Nanobody recognition of a thymidylate kinase-like protein

The target was a thymidylate kinase-like domain-containing protein from Bacillaceae. The site combined strands, helices and a connecting loop, presenting aromatic and methionine side chains among charged residues.

Target sequence: MEMIILEGNECCFKSTVASKLNEKLDYPIIKGSSFELAQCNNEELYKHFIEFAKNKNVIMDRFIYSNQVYATLYKDYAILTDTQRKSIEEMVFDKAKVYYLYAPDEVIKKRIKSRGDEYVELDMVSKISEMYEQVMFQSGLKLRMLDTNEMTSDEIVEVILADI

Starting nanobody sequence: QVQLQESGGGLVQAGGSLRLSCTVSGRISSKSALGWFRQAAGKGREFVAAMDWEYGSAYHTDSVKGRFTISKDSAKNTMYLQMNSLKPEDTAVYYCAHRDDLWNIGDPDKYDNWGQGTQVTVSS

A model of the two together, with the target as the first chain:
């Protein structure tokens, strides 16, 4: 029983890796960050993450760590408490593998510019990356960090498939 | 049994550069992580950088990104830490470490084998 959790900043291949894993494993992709979750209070947010935690043989495109990163930085979101995050980690401990997909900030900025997305705040790239490092190093789950500047999405998928 | 030996530490002025080496004796498996950690006086061990030995992919902590680069020479079983634009806050004993596991490579408590350390002192 596997729960593959993909986390990372903008333009770090999460959607591409998720799609390729879905093709190979036939695991559904579930988004752990959405506009609906951004509207939740703390209790509603926790209930949603409890329901996500019940899933098996799934690819999570973002999870509790994205909540902590973005809720801390943007302040309009409810945030899980430390106790709630640890409770969720305990629920998924035996099945969860966390993959932090990252790239150097300047690489991310170049990818954003190449995509033509002028609504992404480039000055937030470094703040998000810094927060992700702090959040990911506090995780109680199995964590791998994969450099999308050094690895292709196919190589990343191969690593993930070899781990399960 | 993996054994590790650091070298290359020393005294350097702020803005200067050093290159640390970690020579590894013993077999390094395809599932090995090698890392650099540092410990300033009175502090715990702090993650600096680590790499997946087989694929060479690396992670550097935010405080050293753009200044420090981890690398390897597989033929010499040696890992390096190139340290540029050094700051007084980089002053510490630097350790290399090895584990036969690719999970949680930023956690010093997960590493099984450690070198003796090499002192890096950056004067202002």

Residues are numbered sequentially along each chain, without an antibody numbering scheme. All structures and binding effects described here were computed, and experiments would be needed to confirm them. Each trial edited the best nanobody so far, called the parent, and was compared with it.

Trial 1. The edits were A58V/N104M. In CDR2, the backbone of A58 had hydrogen-bonded to target Y102, while N104 in CDR3 had bonded to the backbone of target L141 and L143. Predicted binding was greatly reduced, and the parent was kept. The variant could not be placed reliably on the target. Methionine lacks asparagine's hydrogen-bonding amide and valine is bulkier than alanine, so either edit could have been responsible.

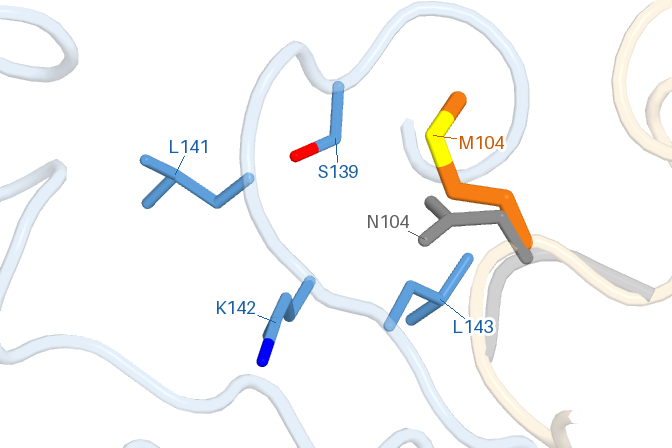
N104M overlaid on the parent's pose near target S139, L141, K142 and L143, with the old side chain gray, the new one orange and target residues blue. Here and below, any dashes link polar atoms that lie close in one sampled model; the discussion ignores those that don't recur across predictions.

Trial 2. W103->D replaced a CDR3 tryptophan that had rested against target K97, Y99, K142, L143, R144 and D163. The edit was predicted to diminish binding sharply and was discarded. No dependable binding arrangement emerged. A broad indole ring can cover both aromatic groups and the hydrocarbon stems of lysine and arginine, a role that the small, charged aspartate probably could not fill.

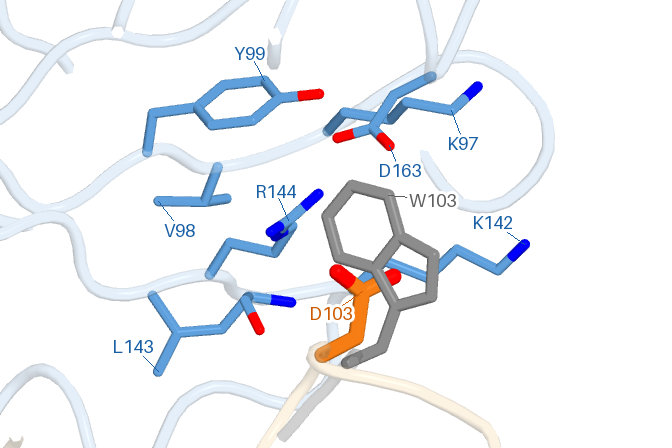
W103D overlaid on the parent's pose among target K97, Y99, K142, L143, R144 and D163.

Trial 3. D52->E lengthened a CDR2 side chain that had formed a salt bridge with target R144. This was expected to enhance affinity, and the variant became the parent. E52 made the same salt bridge. Its extra methylene may have let the carboxylate meet the arginine with less strain, although the contacts alone did not explain the gain.

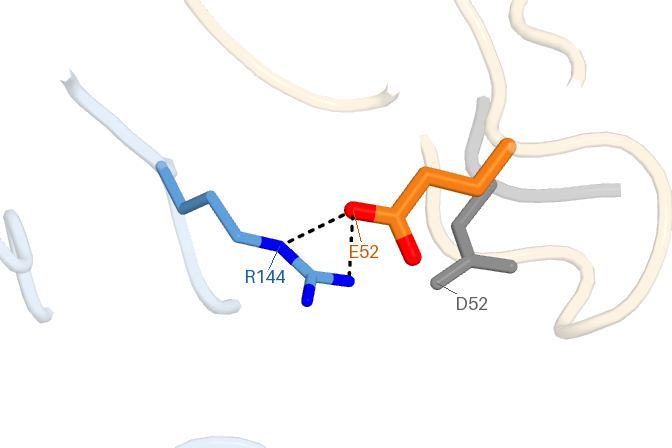
D52E beside target R144.

Trial 4. Y55F/Y59E altered two CDR2 tyrosines. Y55 had only grazed target R144, whereas Y59 had lain against target Y100, Y102, E133, F137 and M145 and hydrogen-bonded to E133. Predicted binding fell steeply, so neither edit was retained. F55 reached target M151 and V159, but E59 touched only M145, which binder I105 no longer contacted. Exchanging a well-surrounded ring for an acid near target E133 was the likelier cause, though the edits were not separated.

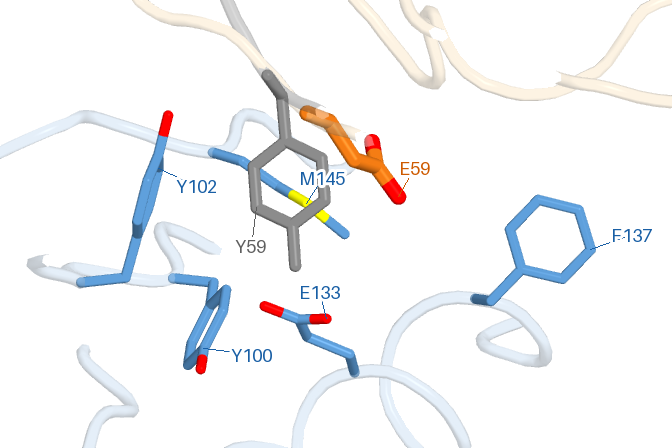
Y59E with target Y100, Y102, E133, F137 and M145.

Trial 5. In Y55A/G106K, the old residues had made only glancing contacts, Y55 with target R144 and the CDR3 glycine with target F137 and M145. The pair was expected to reduce affinity and was dropped. A55 had no lasting partner, while K106 formed a salt bridge with target E133 and leaned on M145. Binder Y59 gained a bond to the M145 backbone but left target Y100. Contacts also vanished between binder F47 and target F137, and between binder A58 and target Y102. The disturbance may have outweighed the new salt bridge.

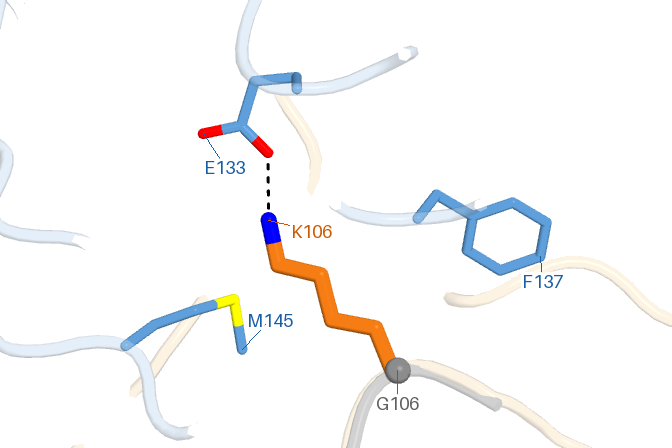
G106K with target E133, F137 and M145.

Trial 6. D107->Q changed a CDR3 aspartate that had lacked any consistent contact with the target. Predicted binding was improved, and Q107 was carried forward. The glutamine lay against target F137 and hydrogen-bonded to the backbone of F137 and S139, while binder D62 gained a bond to the backbone of target E130. A longer, neutral side chain probably suited this surface, and its amide could donate hydrogen bonds where a carboxylate could not.

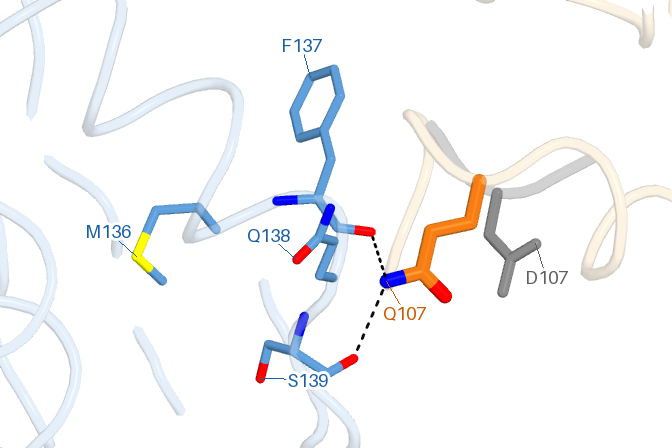
D107Q beside target M136, F137, Q138 and S139.

Trial 7. W103D/Q107S combined two CDR3 edits. W103 had covered the target patch around Y99 and K142, and Q107 had engaged target F137 and S139. The combination was predicted to diminish binding severely, and the parent stood. The variant's position on the target was uncertain. Since W103->D alone had produced a similar result in trial 2, little could be inferred about the serine.

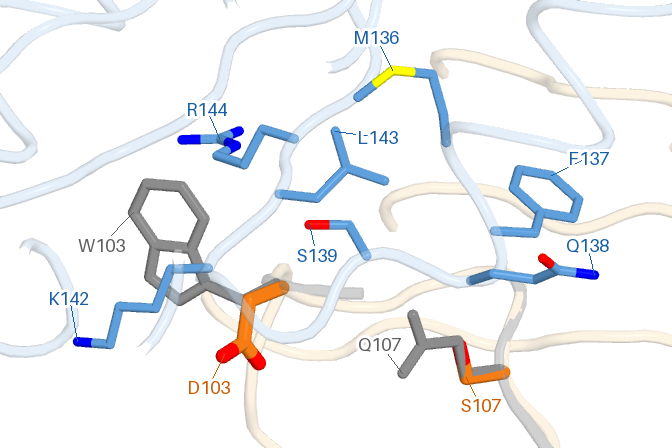
W103D/Q107S overlaid on the parent's pose near target F137, S139, K142, L143 and R144.

Trial 8. E52V/Y59R replaced the salt-bridge partner of target R144 and the tyrosine nestled among target Y100, Y102, E133, F137 and M145. Affinity was expected to be much reduced, and both edits were set aside. Modelling gave no trustworthy complex. Valine cannot pair with a charge, and a flexible arginine is a poor copy of an aromatic ring, but their shares of the loss remained unknown.

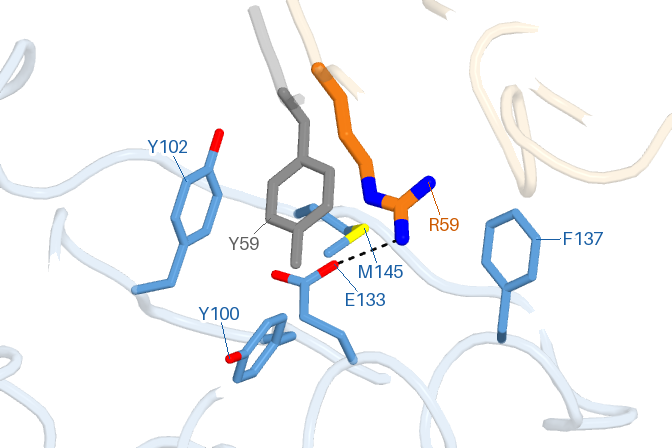
Y59R with target Y100, Y102, E133, F137 and M145.

Trial 9. Y55R/D101S changed one residue in CDR2 and one in CDR3, neither of which held a persistent target contact in the parent. Together they were predicted to boost binding, and both entered the new parent. S101 remained out of contact, and R55 lay near target R144, a normally unfavorable pairing of like charges. These contacts did not account for the improvement. Both edits made the binder more positive, which might have suited an acidic target.

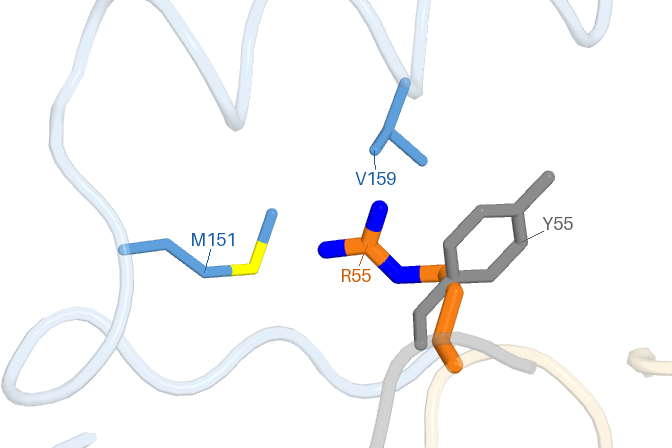
Y55R with target M151 and V159.

Trial 10. Y59->F removed only the hydroxyl from the tyrosine that had bonded to target E133 and touched target Y100, Y102, F137 and M145. Predicted binding was reduced, so tyrosine stayed. F59 still met Y102 and M145 but lost the other contacts, including the hydrogen bond. The hydroxyl therefore seemed both to supply a polar interaction and to hold the ring in place.

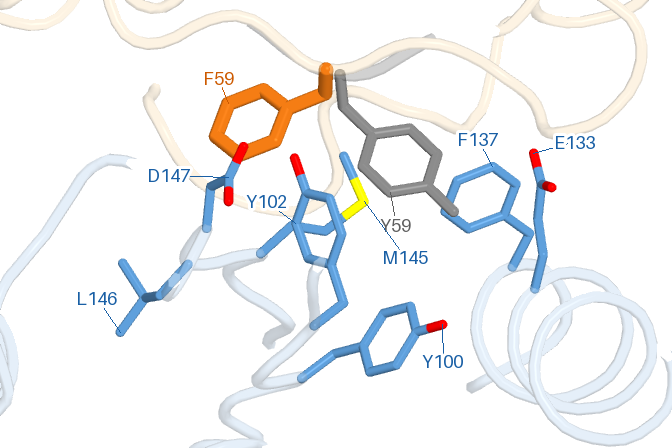
Y59F with target Y100, Y102, E133, F137 and M145.

Trial 11. N104->F replaced the asparagine that had hydrogen-bonded to the backbone of target L141 and paired, main chain to main chain, with target L143. This was expected to reduce affinity greatly and was not adopted. F104 kept the L143 pairing and lay against target G140, L141 and K142, but the bond to L141 disappeared, as did the packing of binder D62 against target E130. Nonpolar contact apparently could not replace a compact amide that satisfied the target's backbone.

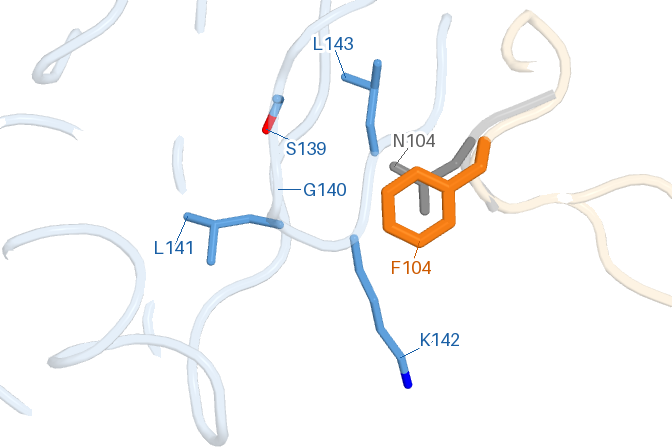
N104F beside target S139, G140, L141, K142 and L143.

Trial 12. R55->Y restored the original tyrosine in place of the arginine near target R144, leaving binder S101 as it was. The reversion was predicted to diminish binding, and R55 was retained. Y55 found no regular partner on the target. This isolated a benefit from arginine, possibly through longer-range electrostatics, but left the contribution of S101 unsettled.

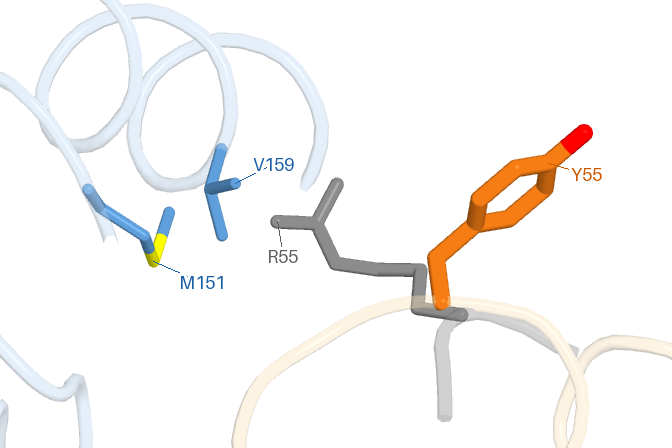
R55Y with target M151 and V159.

Trial 13. W103->D was applied to the current parent, in which the tryptophan still touched target K97, Y99, K142, L143, R144 and D163. Predicted binding was reduced, though less drastically than in trial 2, and the parent was kept. D103 formed a salt bridge with K97, and binder S57 bonded to target E150, while binder Y59 lost target Y100. The edits accumulated since trial 2 may have helped hold the complex together, but an ion pair evidently did not make up for the ring.

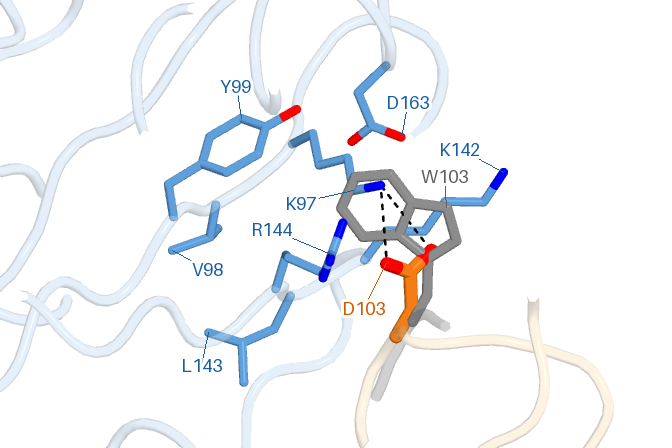
W103D among target K97, Y99, K142, L143, R144 and D163.

Trial 14. L102F/Q107I edited CDR3, where L102 had leaned on target R144 and Q107 had touched target F137 and bonded to the backbone of F137 and S139. Predicted binding was essentially unchanged, and the parent remained. F102 still met R144 and I107 still met F137, but the glutamine's hydrogen bonds were gone and binder Y59 left target Y100. Unless the two edits offset each other, the gain in trial 6 may have owed more to contact with F137, or to removing a charge, than to those bonds.

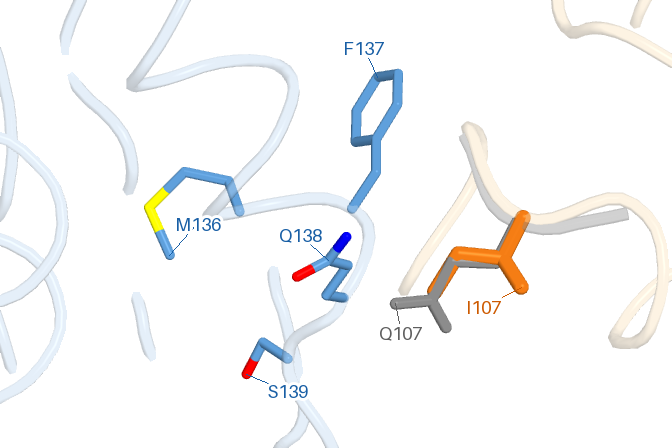
Q107I beside target M136, F137, Q138 and S139.

Trial 15. G106->F placed a ring where glycine had only brushed target F137 and M145. Affinity was expected to stay about the same, and the edit was not carried forward. F106 settled against target M136, F137, L143 and M145, while binder Q107 lost both its packing and its hydrogen bond with F137. The hydrophobic patch seemed to accept the ring, but at the expense of neighboring interactions.

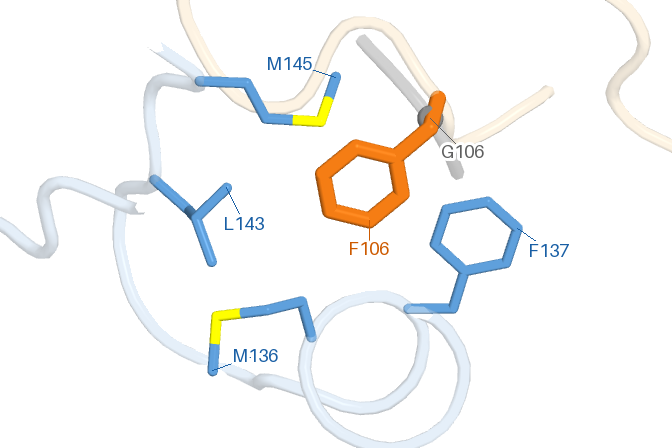
G106F with target M136, F137, L143 and M145.

Trial 16. W103->L substituted a smaller hydrophobic residue for the tryptophan spanning target K97, Y99, K142, L143, R144 and D163. The edit was predicted to diminish binding markedly and was discarded. L103 reached only K142 and R144. As in trial 13, binder S57 bonded to target E150 and binder Y59 lost target Y100. With both leucine and aspartate falling short, the indole's size and flat shape appeared to matter beyond hydrophobicity alone.

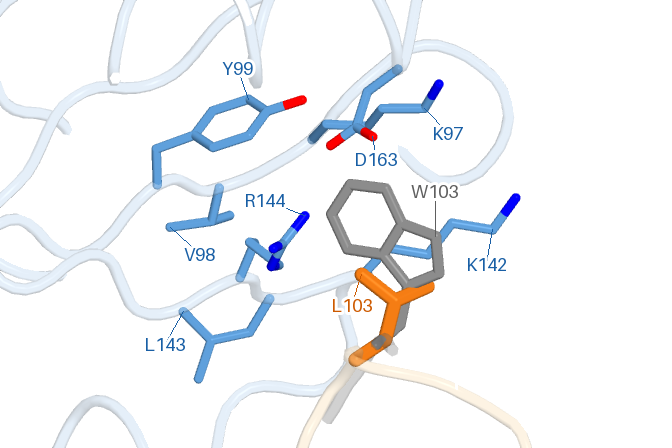
W103L among target K97, Y99, K142, L143, R144 and D163.

The best design overall came from trial 9 and carried D52E/Y55R/D101S/D107Q. Its predicted binding was greatly improved over the start, and its interface was modelled with confidence.

Final nanobody sequence: QVQLQESGGGLVQAGGSLRLSCTVSGRISSKSALGWFRQAAGKGREFVAAMEWERGSAYHTDSVKGRFTISKDSAKNTMYLQMNSLKPEDTAVYYCAHRDSLWNIGQPDKYDNWGQGTQVTVSS

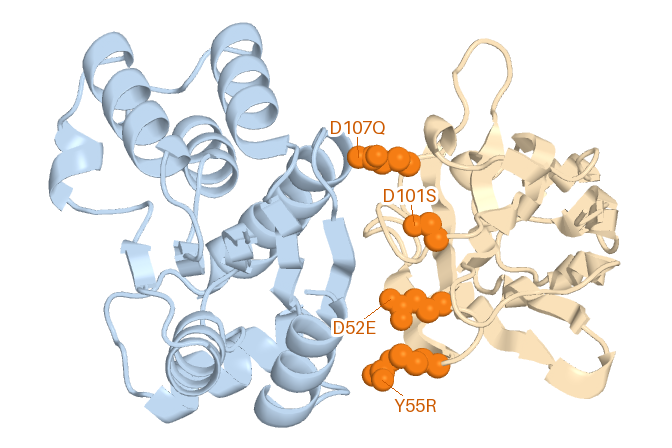
The whole final complex, with the target pale blue, the binder pale orange and side chains differing from the start as orange spheres.

The predictions favored an interface carried by three binder residues: tryptophan at 103 across the target strands, tyrosine at 59 with its hydroxyl bonded to target E133, and asparagine at 104 against the backbone of target L141 and L143. Around these, they favored glutamate at binder position 52 opposite target R144, arginine over tyrosine at 55, and a neutral residue such as glutamine at 107 beside target F137. Phenylalanine at binder position 106 was tolerated without gain. The changes to avoid were shrinking W103, removing the ring or hydroxyl of Y59, and making N104 hydrophobic, even when the replacement offered a new salt bridge or fresh nonpolar contact.